Researcher: The target is a leucine rich repeat protein: MIPTDLYRYSPEQRQALADDPTTSPALLRQLAGDSLTWIKVSVASNPSTPEDVLCDLAHTGDTLLRLMIAENPSTPSDLLDELSLTDDPDILFALLTHPHTSDSLARSLGKRLHHIEQARG

The starting nanobody, numbered sequentially along its chain, is: QVQLVESGGGLVQAGGSLRLSCAASGRTDSINAMGWFRQAPGKEREFVAAIIPIVDLPYYADSVKGRFTISRDNAKNTVYLQMNSLKPEDTAVYYCAALTQPGRGRLASRYDYWGQGTQVTVSS

Modelled complex:
């Protein structure tokens, strides 16, 4: 695939492409490399974003991106397992409500989130 | 489609208690969390409490922790909010909400379905 000339587009136009679930996987891959964080956030939230792109975004370690990926209904179970290695209650809650989270993982996460919330109170 | 109906609001003196109920009907198998939000006049809707059915896990805003208890009746698809030690600042319209997609339990914009609201008024 020949890369699209994205710097011809305004930040608003690039965000609109990143938000659009019909945007091609190839274009979403390009947008995942955008310098603007909120465009990457839109890519992480897009149900059409390829699984490898979601993995790459999660591996940046950015907490907001990891949260968006945990909230993405298309995120594969293997990546959810990886995201579960955190004490962030927002990520854990998103995983507990995710359709690809297994029952056994959900039970483990429930115990962990309960403990985290008890330690805070 | 999910329908939510709240009940149990009313007028109570400071220090008193009320119990709110939220009955869910329709596609209740799609509900991943149920929660309570409240809105005082002139303020934004704020998170109060949520419960995650698959693990029966309650989750509270700091402002109500220790005073409010959220619980669920599995057989009736009903969630309760027991509100104790009520204060005038708890005065608000209380809304039940359902989360049917992955999301943060504290974030109102993630909730897809909402009840009509029930007024809670705490007098001094």
């Amino acid at each position: 695939m020949i890369p699209t000339d994205l710097y011809r587009y305004s930040p608003e136009q690039r965000q609109a492409l990143a938000d659009d679930p019909t945007t091609s996987p190839a274009l979403l891959r390009q947008l995942a490399g955008d310098s603007l964080t909120w465009i990457k956030v839109s890519v992480a939230s897009n149900p059409s974003t390829p699984e490898d792109v979601l993995c790459d975004l999660a591996h940046t370690g950015d907490t907001l991106l990891r949260l968006m990926i945990a909230e993405n209904p298309s995120t594969p179970s293997d990546l959810l397992d990886e995201l579960s290695l955190t004490d962030d209650p927002d990520i854990l809650f998103a995983l507990l409500t995710h359709p690809h989270t297994s029952d056994s993982l959900a039970r483990s996460l429930g115990k962990r989130l309960h403990h985290i919330e008890q330690a805070r109170g | 489609q999910v329908q939510l109906v709240e009940s149990g609001g009313g007028l109570v003196q400071a220090g008193g208690s009320l119990r709110l109920s939220c009955a869910a009907s329709g596609r209740t198998d799609s509900i991943n969390a149920m929660g309570w939000f409240r809105q005082a006049p002139g303020k934004e809707r704020e998170f109060v409490a949520a419960i995650i059915p698959i693990v029966d896990l309650p989750y509270y805003a700091d402002s109500v922790k220790g005073r409010f208890t959220i619980s669920r009746d599995n057989a009736k698809n009903t969630v309760y909010l027991q509100m104790n030690s009520l204060k005038p600042e708890d005065t608000a319209v209380y809304y039940c909400a359902a989360l049917t997609q992955p999301g943060r339990g504290r974030l109102a914009s993630r909730y897809d379905y909402w009840g009509q609201g029930t007024q809670v008024t705490v007098s001094s």

Modeller: All structures and binding outcomes here are computed predictions, not measurements.

Researcher: Does the mutant with valine in place of Ile54 and asparagine in place of Gly103 weaken or strengthen association?

Modeller: Ile54, in CDR2, grazes the target's Leu96, Asp103 and Ala106; Gly103, in CDR3, hydrogen-bonds through its backbone to target Thr97. Predicted association weakens greatly, with no reliable pose. A side chain at 103 may crowd that close approach.

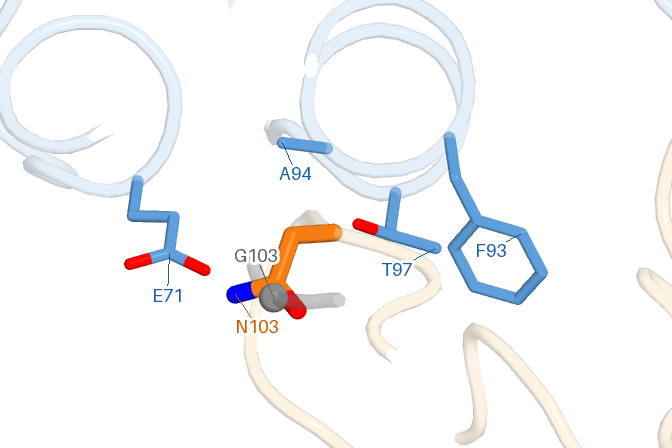
Asparagine in place of Gly103, overlaid on the parent's pose near Phe93 and Thr97, with old side chains gray, new ones orange and target residues blue. Each close-up shows one of several predicted models, with close polar atoms joined by dashes; the text counts only contacts that most of the models share.

Researcher: Is binding better with lysine in place of Asn32 and threonine in place of Met34, both in CDR1?

Modeller: Asn32 rests against target Thr97 and hydrogen-bonds to its backbone; Met34 makes no lasting contact. Better, yes, by prediction, and this becomes the parent sequence. Lys32 keeps the packing without the bond, and binder Arg110 stops packing against target Glu71. The contacts don't explain the gain.

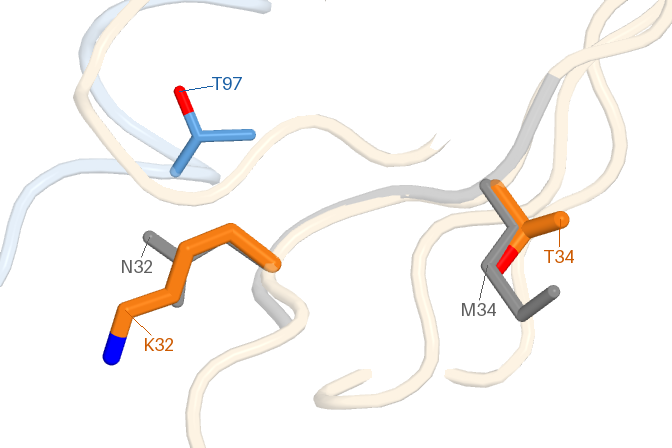
Lysine in place of Asn32 and threonine in place of Met34, with target Thr97.

Researcher: How do asparagine in place of Arg106 and tyrosine in place of Arg110 alter recognition?

Modeller: In CDR3, Arg106 lies near the target's similarly charged Arg120, while Arg110 brushes Glu71. Predicted recognition worsens sharply. Asn106 has no stable contact, and Tyr110 packs and hydrogen-bonds with Glu71. Binder Arg104 gains a salt bridge to Asp90 but leaves Leu67, and binder Ala33 leaves Phe93. The lost packing may outweigh the new bonds.

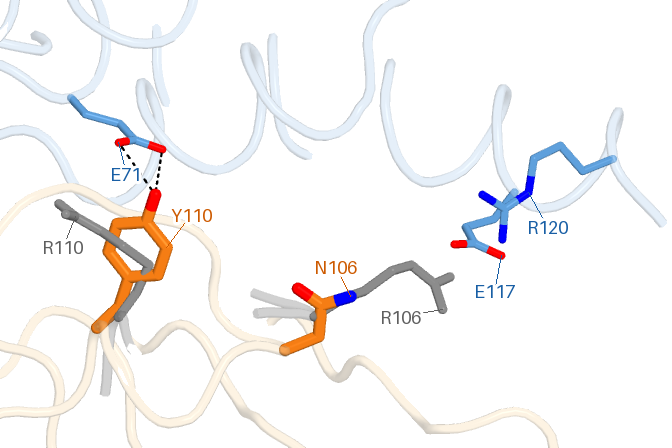
Asparagine in place of Arg106 and tyrosine in place of Arg110, with target Glu71 and Arg120.

Researcher: With phenylalanine in place of Leu57 and aspartate in place of Tyr111, how does the binder compare with the parent sequence?

Modeller: Leu57, in CDR2, nestles against the target's helical Leu113 and His114; Tyr111, in CDR3, has no persistent contact. Modelled binding is far worse, without a dependable pose. The ring may fit poorly, or losing Tyr111 may unsettle CDR3.

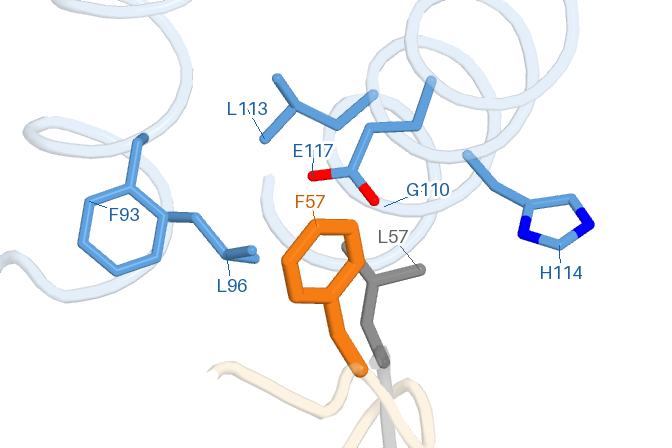
Phenylalanine in place of Leu57, near target Leu113 and His114.

Researcher: How's binding affected by asparagine in place of Leu57 and leucine in place of Pro102?

Modeller: Leu57 has those same partners, and CDR3's Pro102 sits against target Glu71, Pro73, His98 and Pro99. Very negatively, in the prediction, and no convincing pose emerges. Asparagine probably suits the nonpolar Leu113 poorly, while leucine lacks proline's loop-stiffening ring.

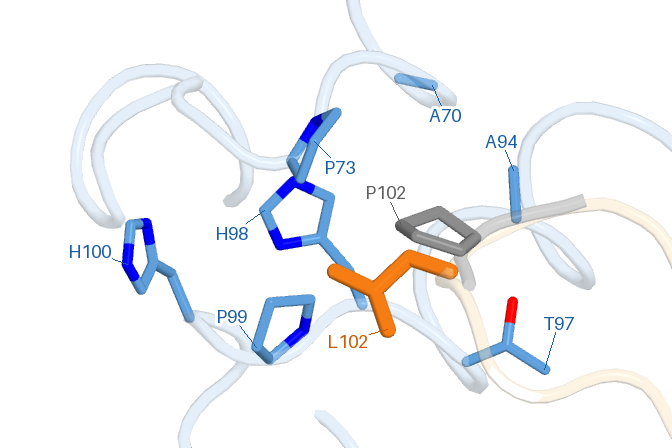
Leucine in place of Pro102, overlaid on the parent's pose near target Pro73, His98 and Pro99.

Researcher: Do arginine in place of Val55 and tyrosine in place of Gly103 weaken or strengthen binding?

Modeller: CDR2's Val55 contacts target Leu96 and Ala106; Gly103's backbone hydrogen-bonds to Ala94 and Thr97. They weaken predicted binding severely, leaving the pose uncertain. Both put bulk where small residues sit close to the target, so either could clash.

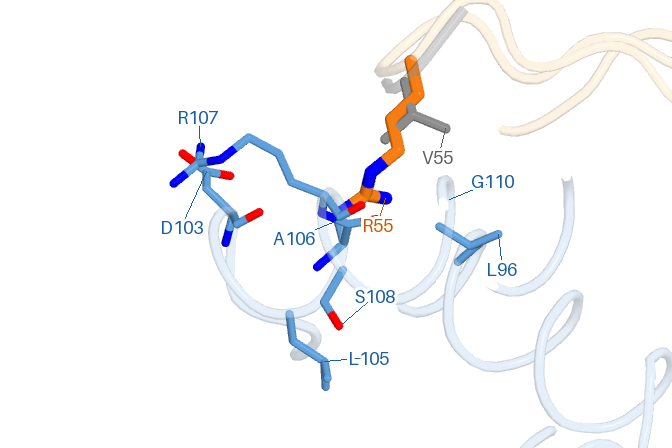
Arginine in place of Val55, overlaid on the parent's pose near target Leu96 and Ala106.

Researcher: Do leucine in place of Lys32 and asparagine in place of Tyr59 weaken or strengthen association?

Modeller: Lys32 leans on target Thr97, and CDR2's Tyr59 on Phe93 and Glu117. Computed association weakens. Leu32 still meets Thr97, Asn59 hydrogen-bonds to Glu117, and binder Ala50 picks up Phe93. These probably fail to replace the tyrosine ring's broad packing.

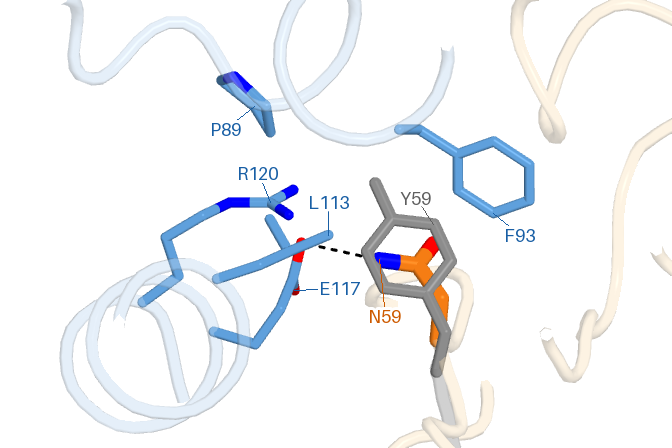
Asparagine in place of Tyr59, near target Phe93 and Glu117.

Researcher: Is binding better with tyrosine in place of Ala33 and methionine in place of Gly105?

Modeller: CDR1's Ala33 lies against target Phe93, which CDR3's Gly105 only skims. No, it is predicted to be much worse, with no trustworthy pose. There may be little spare room around Phe93.

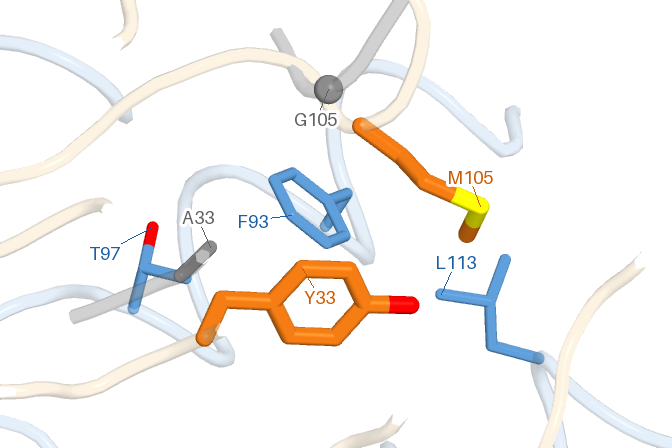
Tyrosine in place of Ala33 and methionine in place of Gly105, around target Phe93.

Researcher: How do aspartate in place of Gly103 and lysine in place of Arg104 alter recognition?

Modeller: Gly103 makes its backbone bonds, while Arg104 lies along target Leu67 and Asp90 and forms a salt bridge with Glu71. Modelled recognition worsens greatly, and no pose is secure. Lysine keeps the charge but lacks arginine's flat, hydrogen-bonding tip; aspartate may crowd the site and repel Glu71.

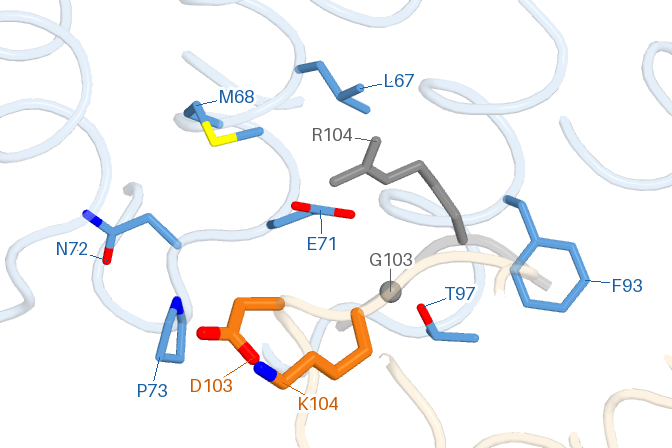
Aspartate in place of Gly103 and lysine in place of Arg104, overlaid on the parent's pose near target Leu67, Glu71 and Thr97.

Researcher: With alanine in place of Leu99 and asparagine in place of Pro102, how does the binder compare?

Modeller: CDR3's Leu99 covers target Thr97, and Pro102 meets Glu71, Pro73, His98 and Pro99. It is expected to bind far worse than the parent sequence, and the pose is unreliable. Reduced nonpolar surface and a looser loop are plausible causes.

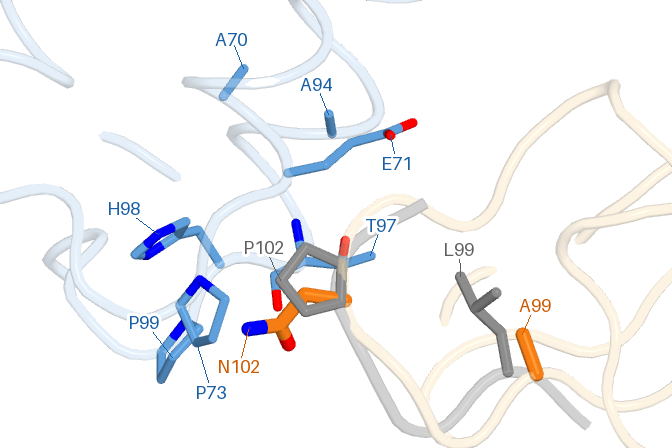
Alanine in place of Leu99 and asparagine in place of Pro102, near target Thr97, His98 and Pro99.

Researcher: How's binding affected by arginine in place of Ile54 and glycine in place of Arg110?

Modeller: Ile54 rests on target Ala106, and Arg110 hardly reaches Glu71. Very positively, by prediction, so this becomes the parent sequence. Arg54 keeps Ala106, forms a salt bridge with target Asp103 and hydrogen-bonds to the backbones of His98, Thr101 and Ser102. Gly110 makes no lasting contact, and binder Ala50 gains Phe93. Arginine's long, positive side chain seems well matched to that loop's carbonyls and the neighbouring acid, though neither substitution appears alone.

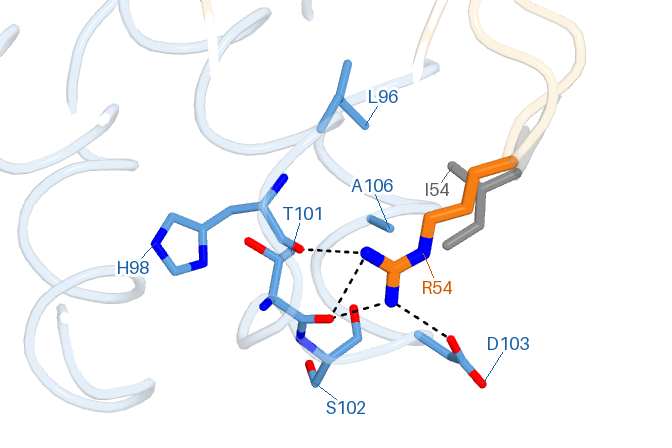
Arginine in place of Ile54, with target His98, Thr101, Ser102 and Asp103.

Researcher: Do lysine in place of Leu57 and arginine in place of Gly105 weaken or strengthen binding?

Modeller: Leu57 adjoins target Leu113 and His114, and Gly105 grazes Phe93. They weaken predicted binding drastically, with no credible pose. Both bring charge to largely nonpolar surfaces, which is probably costly.

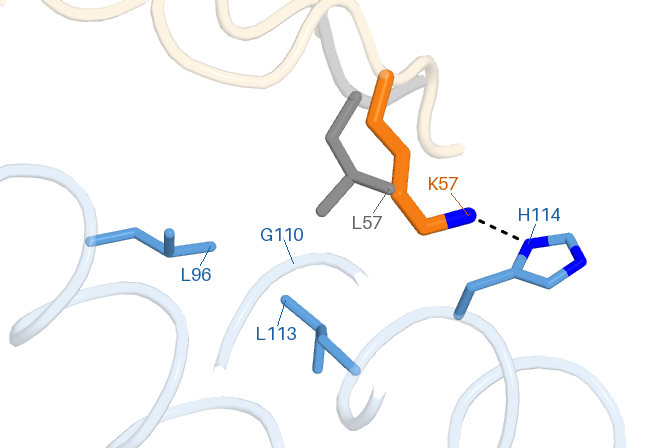
Lysine in place of Leu57, near target Leu113 and His114.

Researcher: Do arginine in place of Lys32 and valine in place of Ala33 weaken or strengthen association?

Modeller: The old residues touch target Thr97 and Phe93, respectively. Computed association weakens greatly. Both contacts persist, Arg32 adds Pro99 and a bond to Thr97's backbone, and binder Arg106 pairs with Glu117. However, the binder's Ala50 leaves Phe93, while its Arg54 and Lys65 lose bonds to the backbones of His98 and Glu117. The extra bulk may shift the whole binder.

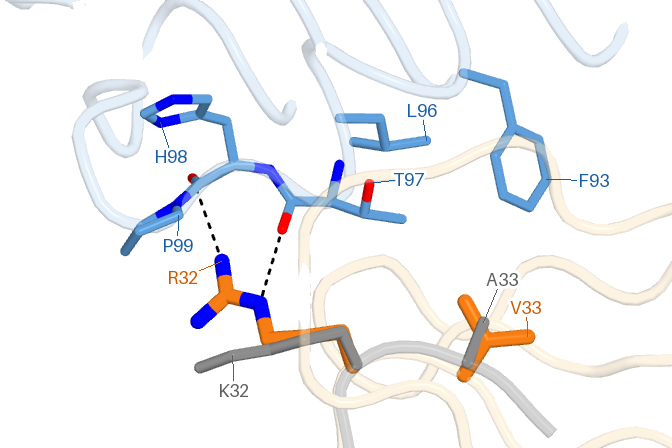
Arginine in place of Lys32 and valine in place of Ala33, near target Phe93, Thr97 and Pro99.

Researcher: Is binding better with glutamine in place of Ile52 and lysine in place of Gly105?

Modeller: CDR2's Ile52 sits on target Phe93 and Leu96, with Gly105 at Phe93's edge. No, the prediction is far worse, and no firm pose results. Polar groups likely suit this hydrophobic patch poorly.

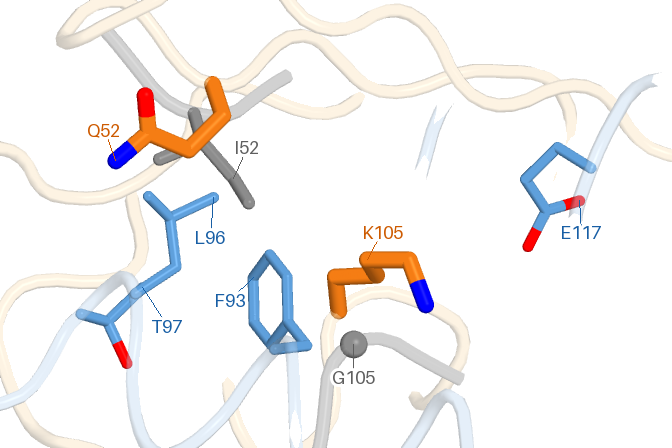
Glutamine in place of Ile52 and lysine in place of Gly105, near target Phe93 and Leu96.

Researcher: How do threonine in place of Ala33 and threonine in place of Pro102 alter recognition?

Modeller: Ala33 meets target Phe93; Pro102 meets Glu71, Pro73, His98 and Pro99. Predicted recognition worsens sharply. Thr33 only brushes Thr97, and Thr102 gains Ala94 but loses both target prolines. In the binder, Ala50 leaves Phe93, Gly103 loses its bond to Ala94, and Arg106 swaps Asp90 for Glu117. The loops appear to seat less snugly.

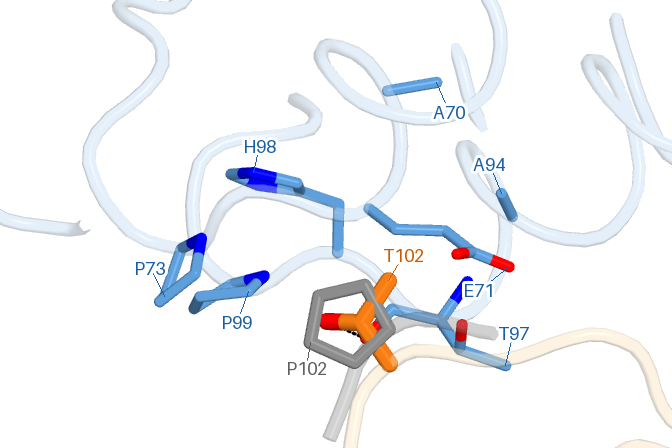
Threonine in place of Pro102, near target Glu71, Pro73, His98 and Pro99.

Researcher: With arginine in place of Val55 and tyrosine in place of Gly103, how does the binder compare with this parent sequence?

Modeller: Val55 still touches target Leu96 and Ala106, and Gly103 bonds to Ala94 and Thr97. Modelled binding is again far worse, without a reliable pose. Arg54 apparently cannot offset the likely crowding.

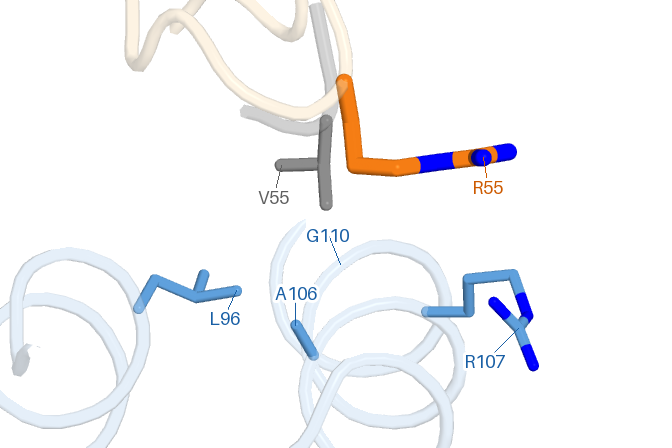
Arginine in place of Val55, overlaid on the parent's pose near target Leu96, Ala106 and Arg107.

Researcher: Which design is best overall?

Modeller: The one carrying Lys32, Thr34, Arg54 and Gly110, predicted to bind far better than the start: QVQLVESGGGLVQAGGSLRLSCAASGRTDSIKATGWFRQAPGKEREFVAAIIPRVDLPYYADSVKGRFTISRDNAKNTVYLQMNSLKPEDTAVYYCAALTQPGRGRLASGYDYWGQGTQVTVSS

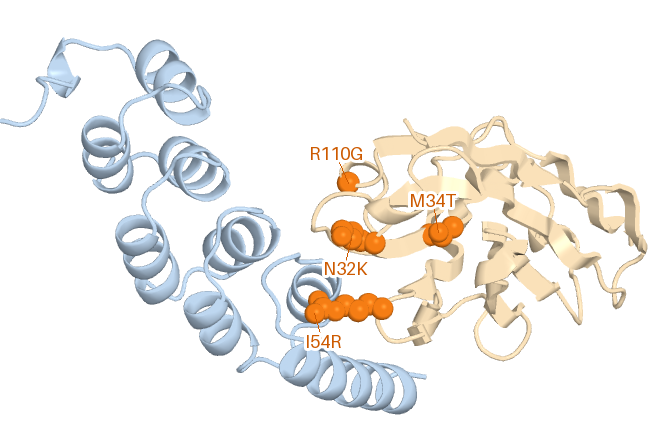
The final complex, target pale blue and binder pale orange, with substituted side chains as orange spheres.

Researcher: What does this target want from a binder?

Modeller: The predictions favor close nonpolar packing bordered by arginines. Binder Ala33, Ala50, Ile52, Val55 and Tyr59 cover the target's Phe93 and Leu96 patch, Leu57 meets Leu113 and His114, and Lys32 and Leu99 flank Thr97. Rigid Pro102 and tiny Gly103 fit against the target's helix end and adjoining loop. Around these, binder Arg54 pairs with target Asp103, Arg104 with Glu71, Arg106 with Asp90, and framework Asp62 with Arg120.

They disfavor enlarging binder Ala33, Gly103 or Gly105, replacing Pro102 or Leu57, shrinking Tyr59, and putting polar or charged groups at 52 or 55. Extra hydrogen bonds don't appear to repay lost packing. Because substitutions come in pairs, each single-position preference remains an inference.